Q: What surface does this 63-residue minibinder cover on its target, a sulfide:quinone oxidoreductase from Pseudomonadota?

Target: MDIRPLDEALSASPQIAPEDLPAIAAQGFRSVISNRPDGEEPGQPSAEDLRQAAEAAGLAFAHVPVVGGAISDQDVADFREALANLPQPVFGFCRTGTRTTTLWALANAGAQTPENLIARAKSAGYDLGALRPRLEGAAS

Starting binder: RFEEVARLMDPRAYRLLSPLPPQAQEWFVEGFEYYLRRNGISERDLRAAVRRFFYEHTLPLFD

Here is the predicted structure of the unmutated complex.
């Protein structure tokens, strides 16, 4: 398991499998959020299979799928609402964790500086430097 | 504005970016302009700069 903390409430990860959910729960996570649309790759676990495995492990589950490279302001609003309804800490994933981290940065743009958000993402292994102007626009 | 930057793209970058909604295209352009200022890149090198910006900093965001 490749857990990449973003803050106290949310960690990002690459794609997981249903058999990972008990270990995620054992780590102390209370919820899982998927940002990955179904059907992106052959053999990709469906959101429904992951939901069932999460619930069997005592984890809340939400599916907020987004298309990378085109994350809209509405996608960010939907992600924010889903997080507000999930018990923390939350385990988030997509293909590599990049979309989850992008959504996190955009959702927090009013609460932290773009520099801090980019630096925290980079510490987790995600380069969000290209988003700097969008983060600046969202912070105002 | 996107169309000016699009003339500098290789076919793969154009194919990925041209179908995006106008707002996402604008976000790409704003990121590229910031990249140029941050790195002091002259207009003589714009074709190479857009290639580097796309492959190193933009393409990974699709993951």

A: It covers a glycine-rich loop around G68 and G69, a polar stretch from R95 to R99, and a mostly helical segment from D127 to E136. The binder meets them with its third and fourth helices and its last residue. All structures and binding changes here are computed by a model, not measured.

Q: Take L20S/F53L/D63E. Binder L20 grazes target G69 and A70, F53 rests on target A130, and the terminal D63 forms a salt bridge with target R95 and touches T96 and R99. Does the mutant show enhanced predicted affinity?

A: No, greatly diminished, and the model cannot place it reliably. Losing the ring at 53 or lengthening the terminal acid could spoil the fit, but the edits cannot be separated.

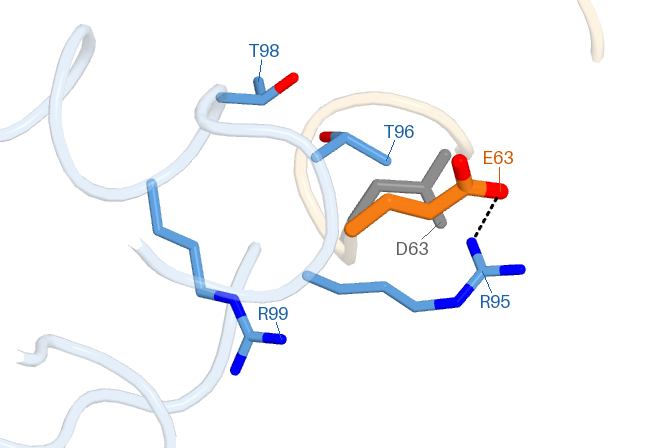
D63E is shown near target R95, T96 and R99, with the old side chain gray, the new one orange and target residues blue. Each close-up shows one of several predicted models, with close polar atoms joined by dashes; the discussion ignores those that don't recur across predictions.

Q: In P60Q/F62W/D63Q, binder P60 skims target T98, F62 lies against target G68 and G69, and D63 pairs with target R95. Is this predicted to bind more strongly than the start?

A: No, it appears to bind far more weakly, with no dependable pose. Proline constrains the backbone, so replacing it may disturb the binder's end, though any of the edits could contribute.

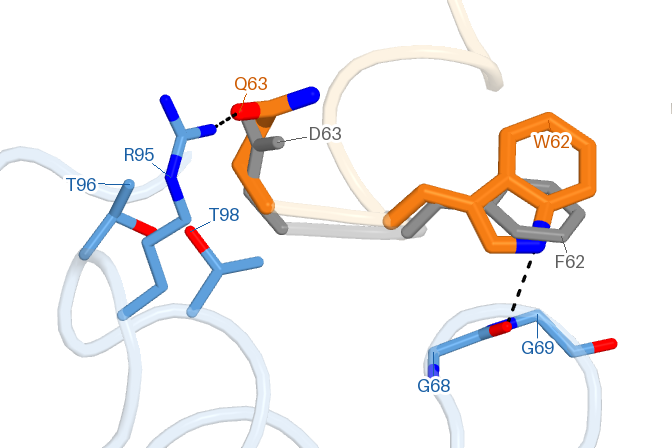
D63Q and F62W are shown with target G68, G69, R95 and T96.

Q: Binder W27 sits against target S72, D73 and R134, while E30 and G31 brush target P133. What's the likely effect of W27D/E30I/G31V?

A: Likely a large loss in binding, and the pose becomes uncertain. Aspartate offers little of tryptophan's surface and may repel target D73, while valine may crowd the space glycine leaves.

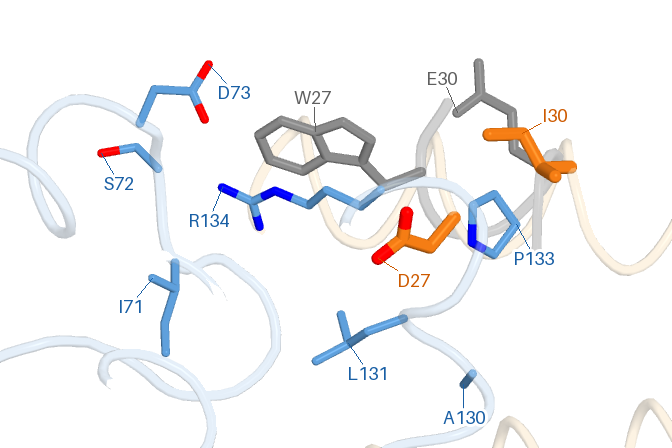
W27D and E30I are laid onto the earlier design's pose near target D73, P133 and R134.

Q: Binder R12 has no lasting target contact, while Y34 hydrogen-bonds to target R132 and leans on it and P133. What is the expected affinity change for R12E/Y34D?

A: A large increase, making this the best design so far. D34 forms a salt bridge with target R132 and still touches P133, while E12 stays off the interface. Binder R38 also settles against R132, despite their like charges. The new charge pair plausibly helps, though neither edit is tested alone.

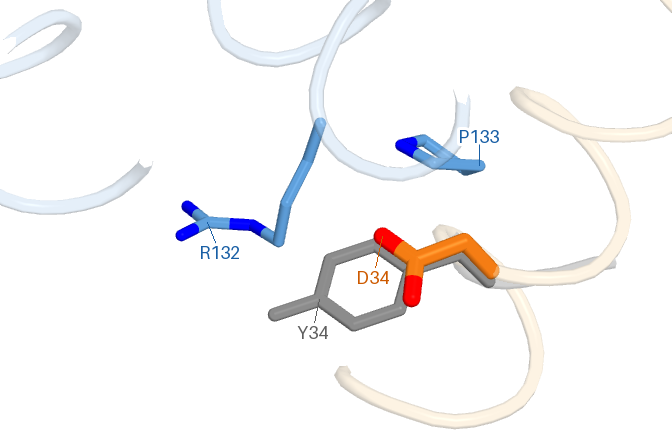
Y34D is shown beside target R132 and P133.

Q: Binder E30 now rests on target P133, D34 pairs with target R132, and L61 touches target L131 and shares a backbone hydrogen bond with G69. How does E30H/D34E/L61E affect predicted affinity?

A: It decreases sharply against the best design so far, and no trustworthy pose emerges. Putting a charge against the hydrophobic target L131 is one plausible cost.

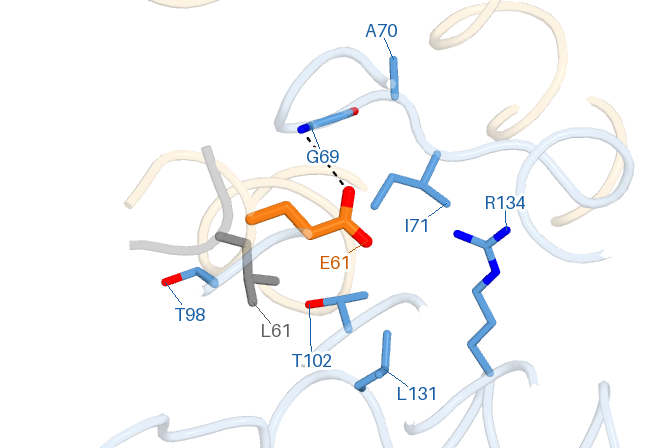
L61E is shown with target G69, T98, T102 and L131.

Q: For E4D/D63N, binder E4 is off the interface and D63 has its salt bridge to target R95. Is this mutant expected to retain less affinity than the best design so far?

A: No, it retains about the same and is not kept. N63 hydrogen-bonds to target R95 and makes backbone bonds with T96 and R99, suggesting that the side chain here needs no charge.

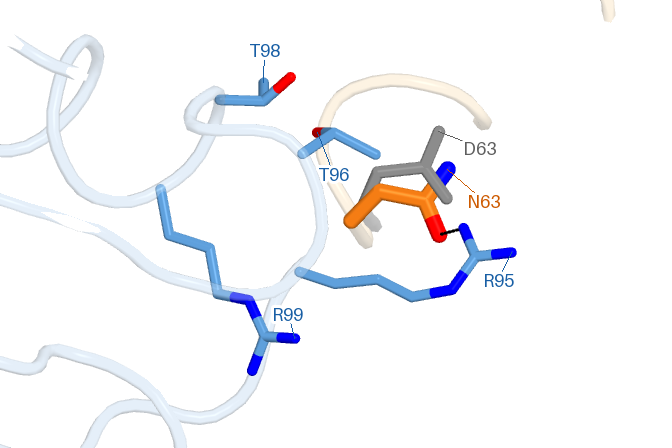
D63N is shown near target R95, T96 and R99.

Q: L16K/V50M/D63N makes the same terminal edit and changes two binder residues without lasting target contacts. Does it show enhanced predicted affinity?

A: Yes, enhanced, and it becomes the best design so far. N63 again bonds to target R95, T96 and R99, and binder R38 gains a salt bridge with target E136. Since the previous D63N mutant shows no gain, K16 or M50 may help indirectly, but neither touches the target steadily, so the contacts leave this unexplained.

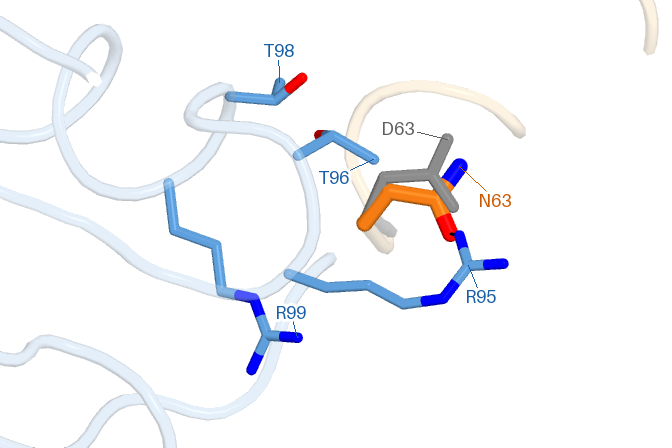
D63N is shown among target R95, T96, T98 and R99.

Q: Binder P21 grazes target A70, G31 skims target A130 and P133, and D34 now just rests on P133. Is P21L/G31Y/D34E predicted to bind more strongly?

A: No, it appears to bind far more weakly, without a reliable pose. Tyrosine may not fit where glycine lets the helix approach the target, and the longer acid at 34 is also suspect.

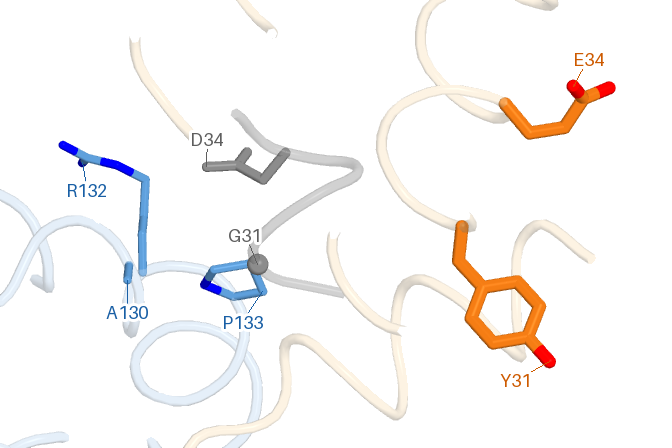
G31Y and D34E are laid onto the earlier design's pose beside target A130, R132 and P133.

Q: Binder W27 spans target S72, D73 and R134, and R38 lies along target R132 while pairing with E136. What's the likely effect of W27Y/R38E?

A: Likely a large loss in binding. Y27 reaches only target R134, and E38 has no lasting contact. The smaller ring seems to cover too little, and the reversed charge gives up the pairing with target E136.

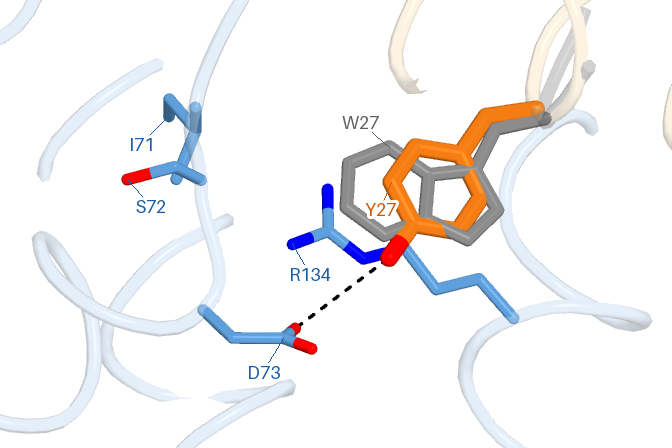
W27Y is shown with target S72, D73 and R134.

Q: Binder D34 touches target P133, R38 pairs with target E136, and F62 covers target G68 and G69. What affinity change is expected for D34H/R38H/F62M?

A: A large decrease. H34 touches target R132 and P133, but H38 loses contact and M62 reaches only G68. Binder L61 shifts from target L131 to L128, E30 leaves P133, and N63 loses a backbone bond to T96. The interface seems to loosen at both ends.

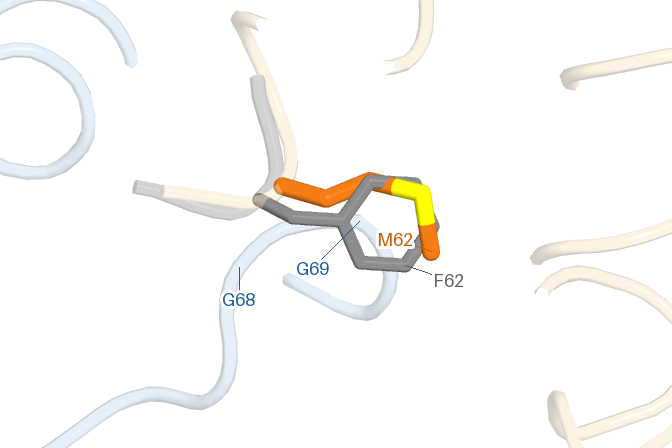
F62M is shown beside target G68 and G69.

Q: Binder A24 sits against target A70, W27 against target S72, D73 and R134, and P60 brushes target T98. Evaluate the predicted effect of A24M/W27R/P60N.

A: Affinity decreases steeply, and the placement is uncertain. Arginine may be repelled by target R134 and lacks tryptophan's broad ring, while methionine may overcrowd A70.

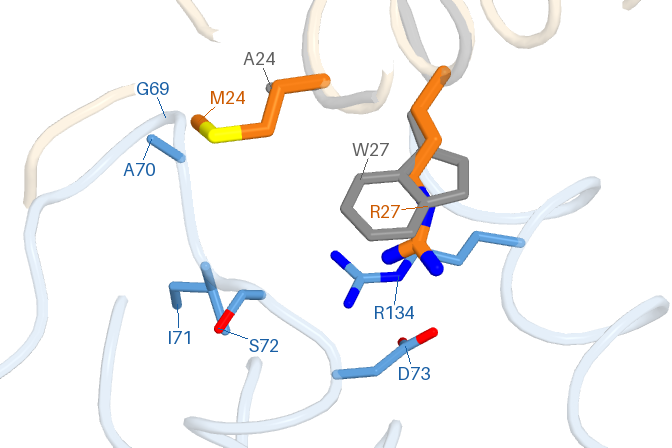
W27R and A24M are laid onto the earlier design's pose near target A70, D73 and R134.

Q: In E26R/H57K/N63D, binder E26 is off the interface, H57 hydrogen-bonds to target D127, and N63 to target R95, T96 and R99. Is it predicted to retain less affinity?

A: No, about the same, so the best design so far stands. K57 forms a salt bridge with target D127, D63 forms one with target R95, and R26 stays clear. Exposed charge pairs may offer little over the hydrogen bonds they replace.

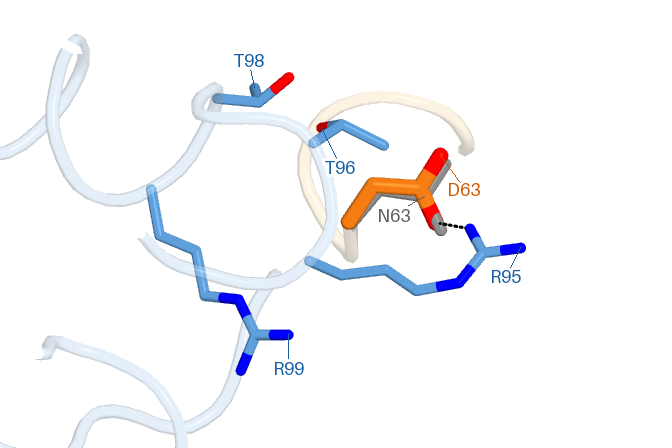
N63D is shown near target R95, T96 and R99.

Q: Binder E30 rests on target P133, E56 skims target D127, and F62 covers target G68 and G69. Does E30Y/E56V/F62D show enhanced predicted affinity?

A: No, greatly diminished, with no dependable pose. Glycines expose flat backbone that a ring can lie against, and aspartate is probably a poor substitute, though the other edits may share the blame.

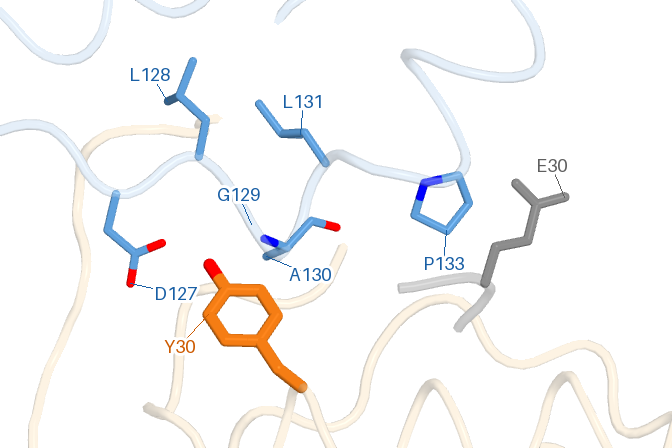
E30Y is laid onto the earlier design's pose near target A130, L131 and P133.

Q: W27D/F62Q replaces the binder's rings against target S72, D73 and R134 and against target G68 and G69. Is it predicted to bind more strongly?

A: No, it appears to bind far more weakly, and the model cannot settle on a pose. Smaller polar side chains probably cover too little of these surfaces.

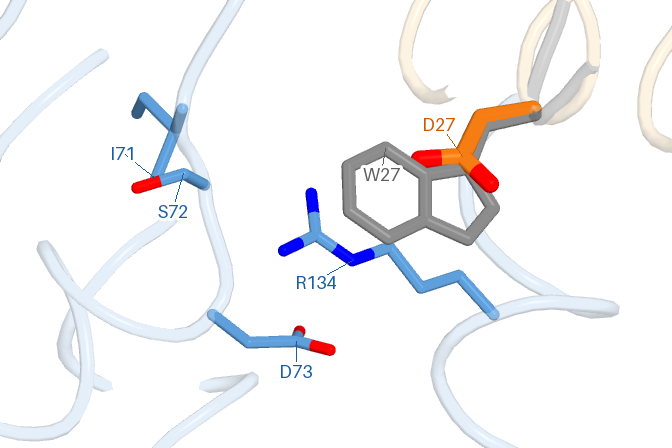
W27D is laid onto the earlier design's pose beside target S72, D73 and R134.

Q: Binder A49 is off the interface, F62 lies on target G68 and G69, and N63 bonds to target R95, T96 and R99. What's the likely effect of A49G/F62W/N63S?

A: Likely a gain in binding, and this becomes the best design so far. W62 covers the same glycines, and S63 bonds to target T96 through both side chain and backbone, letting go of R95 and R99. G49 stays clear, and binder L61 loses its backbone bond to target G69. The broader ring or the compact serine may help, but neither is isolated. The heavy predicted loss for P60Q/F62W/D63Q may therefore stem from its glutamines.

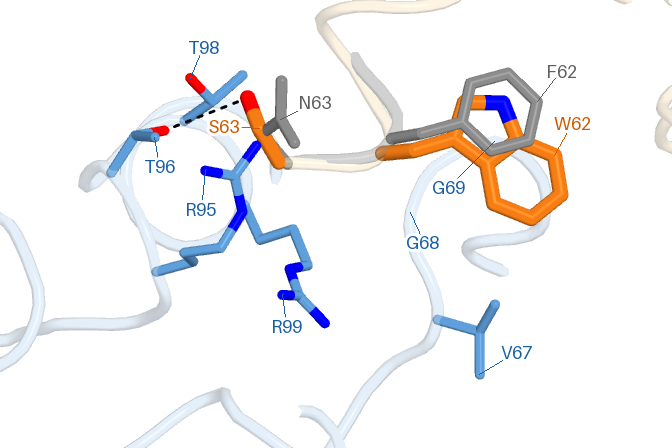
N63S and F62W are shown with target G68, G69 and T96.

Q: Binder P60 grazes target T98, and L61 nestles against target L131. What is the expected affinity change for P60L/L61F?

A: A large decrease, with no reliable pose. Both replacements are hydrophobic, so shape seems to matter: phenylalanine may be too bulky, or the backbone may need proline.

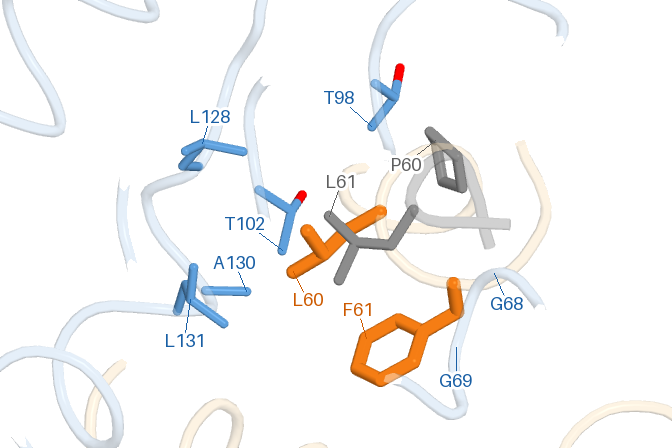
L61F and P60L are shown near target T98, T102 and L131.

Q: Binder L20 brushes target G69 and A70, and F53 rests on target A130. How does L20N/F53Y affect predicted affinity?

A: It decreases sharply, and the pose is uncertain. Both edits add polar groups at nonpolar positions, which could upset the interface or the binder's own fold.

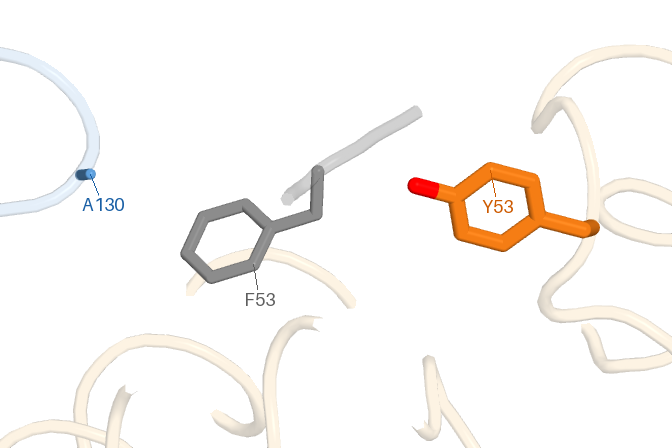
F53Y is laid onto the earlier design's pose beside target A130.

Q: Binder F53 touches target A130, L61 touches target L131, and S63 bonds to target T96. Is F53M/L61V/S63N expected to retain less affinity?

A: Yes, far less, without a trustworthy pose. Asparagine at 63 is tolerated in earlier designs, so suspicion falls on the lost ring at 53 and the shorter side chain at 61.

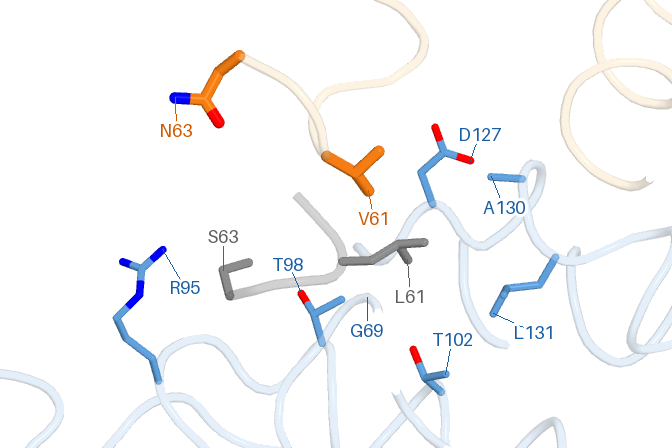
L61V and S63N are laid onto the earlier design's pose near target R95, T98 and L131.

Q: Binder D34 rests on target P133, F53 on target A130, and W62 on target G68 and G69. Does D34E/F53E/W62Y show enhanced predicted affinity?

A: No, greatly diminished, and the model cannot place it reliably. A charge against the nonpolar A130 is a plausible cause, though every mutant carrying D34E also fares badly.

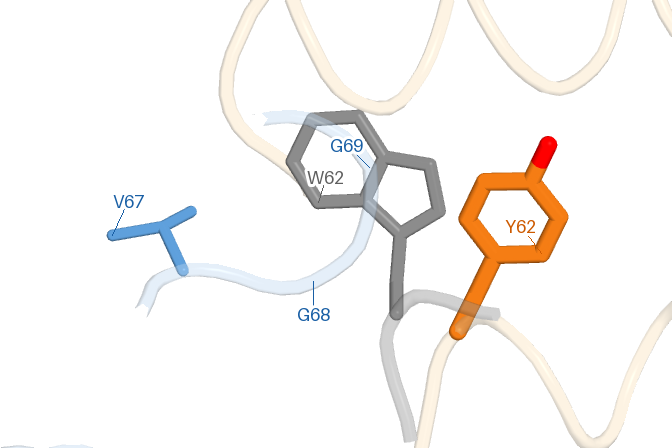
W62Y is shown with target V67, G68 and G69.

Q: Which design is best overall?

A: The one carrying R12E/L16K/Y34D/A49G/V50M/F62W/D63S relative to the start. It is predicted to bind far better, and its modelled interface is confident.

Final binder: RFEEVARLMDPEAYRKLSPLPPQAQEWFVEGFEDYLRRNGISERDLRAGMRRFFYEHTLPLWS

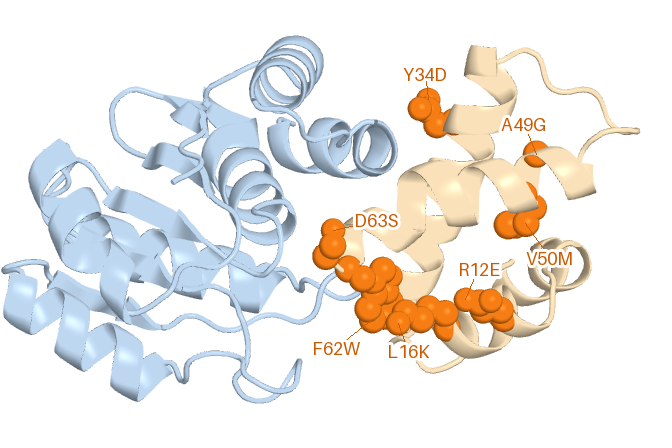
The final complex shows the target in pale blue and the binder in pale orange, with side chains that differ from the start as orange spheres.

Q: What does this target want from a binder?

A: The predictions favor a closely fitted set of hydrophobic side chains: W27 against target S72, D73 and R134, F53 on target A130, L61 on target L131, and tryptophan or phenylalanine at 62 over target G68 and G69.

Around these, they favor a short acid at binder 34 near target R132 and P133, E30 against P133, and R38 reaching target E136. Histidine or lysine at 57 suits target D127. The last residue does well when small and polar, as serine, asparagine or aspartate beside target T96.

They disfavor smaller or charged replacements for the hydrophobic anchors, even modest swaps at 53 and 61, bulk at 31, longer side chains at 34 and 63, and replacing R38 or P60. Because the edits come in groups, these are patterns across mutants, and the effect of any single edit remains an inference.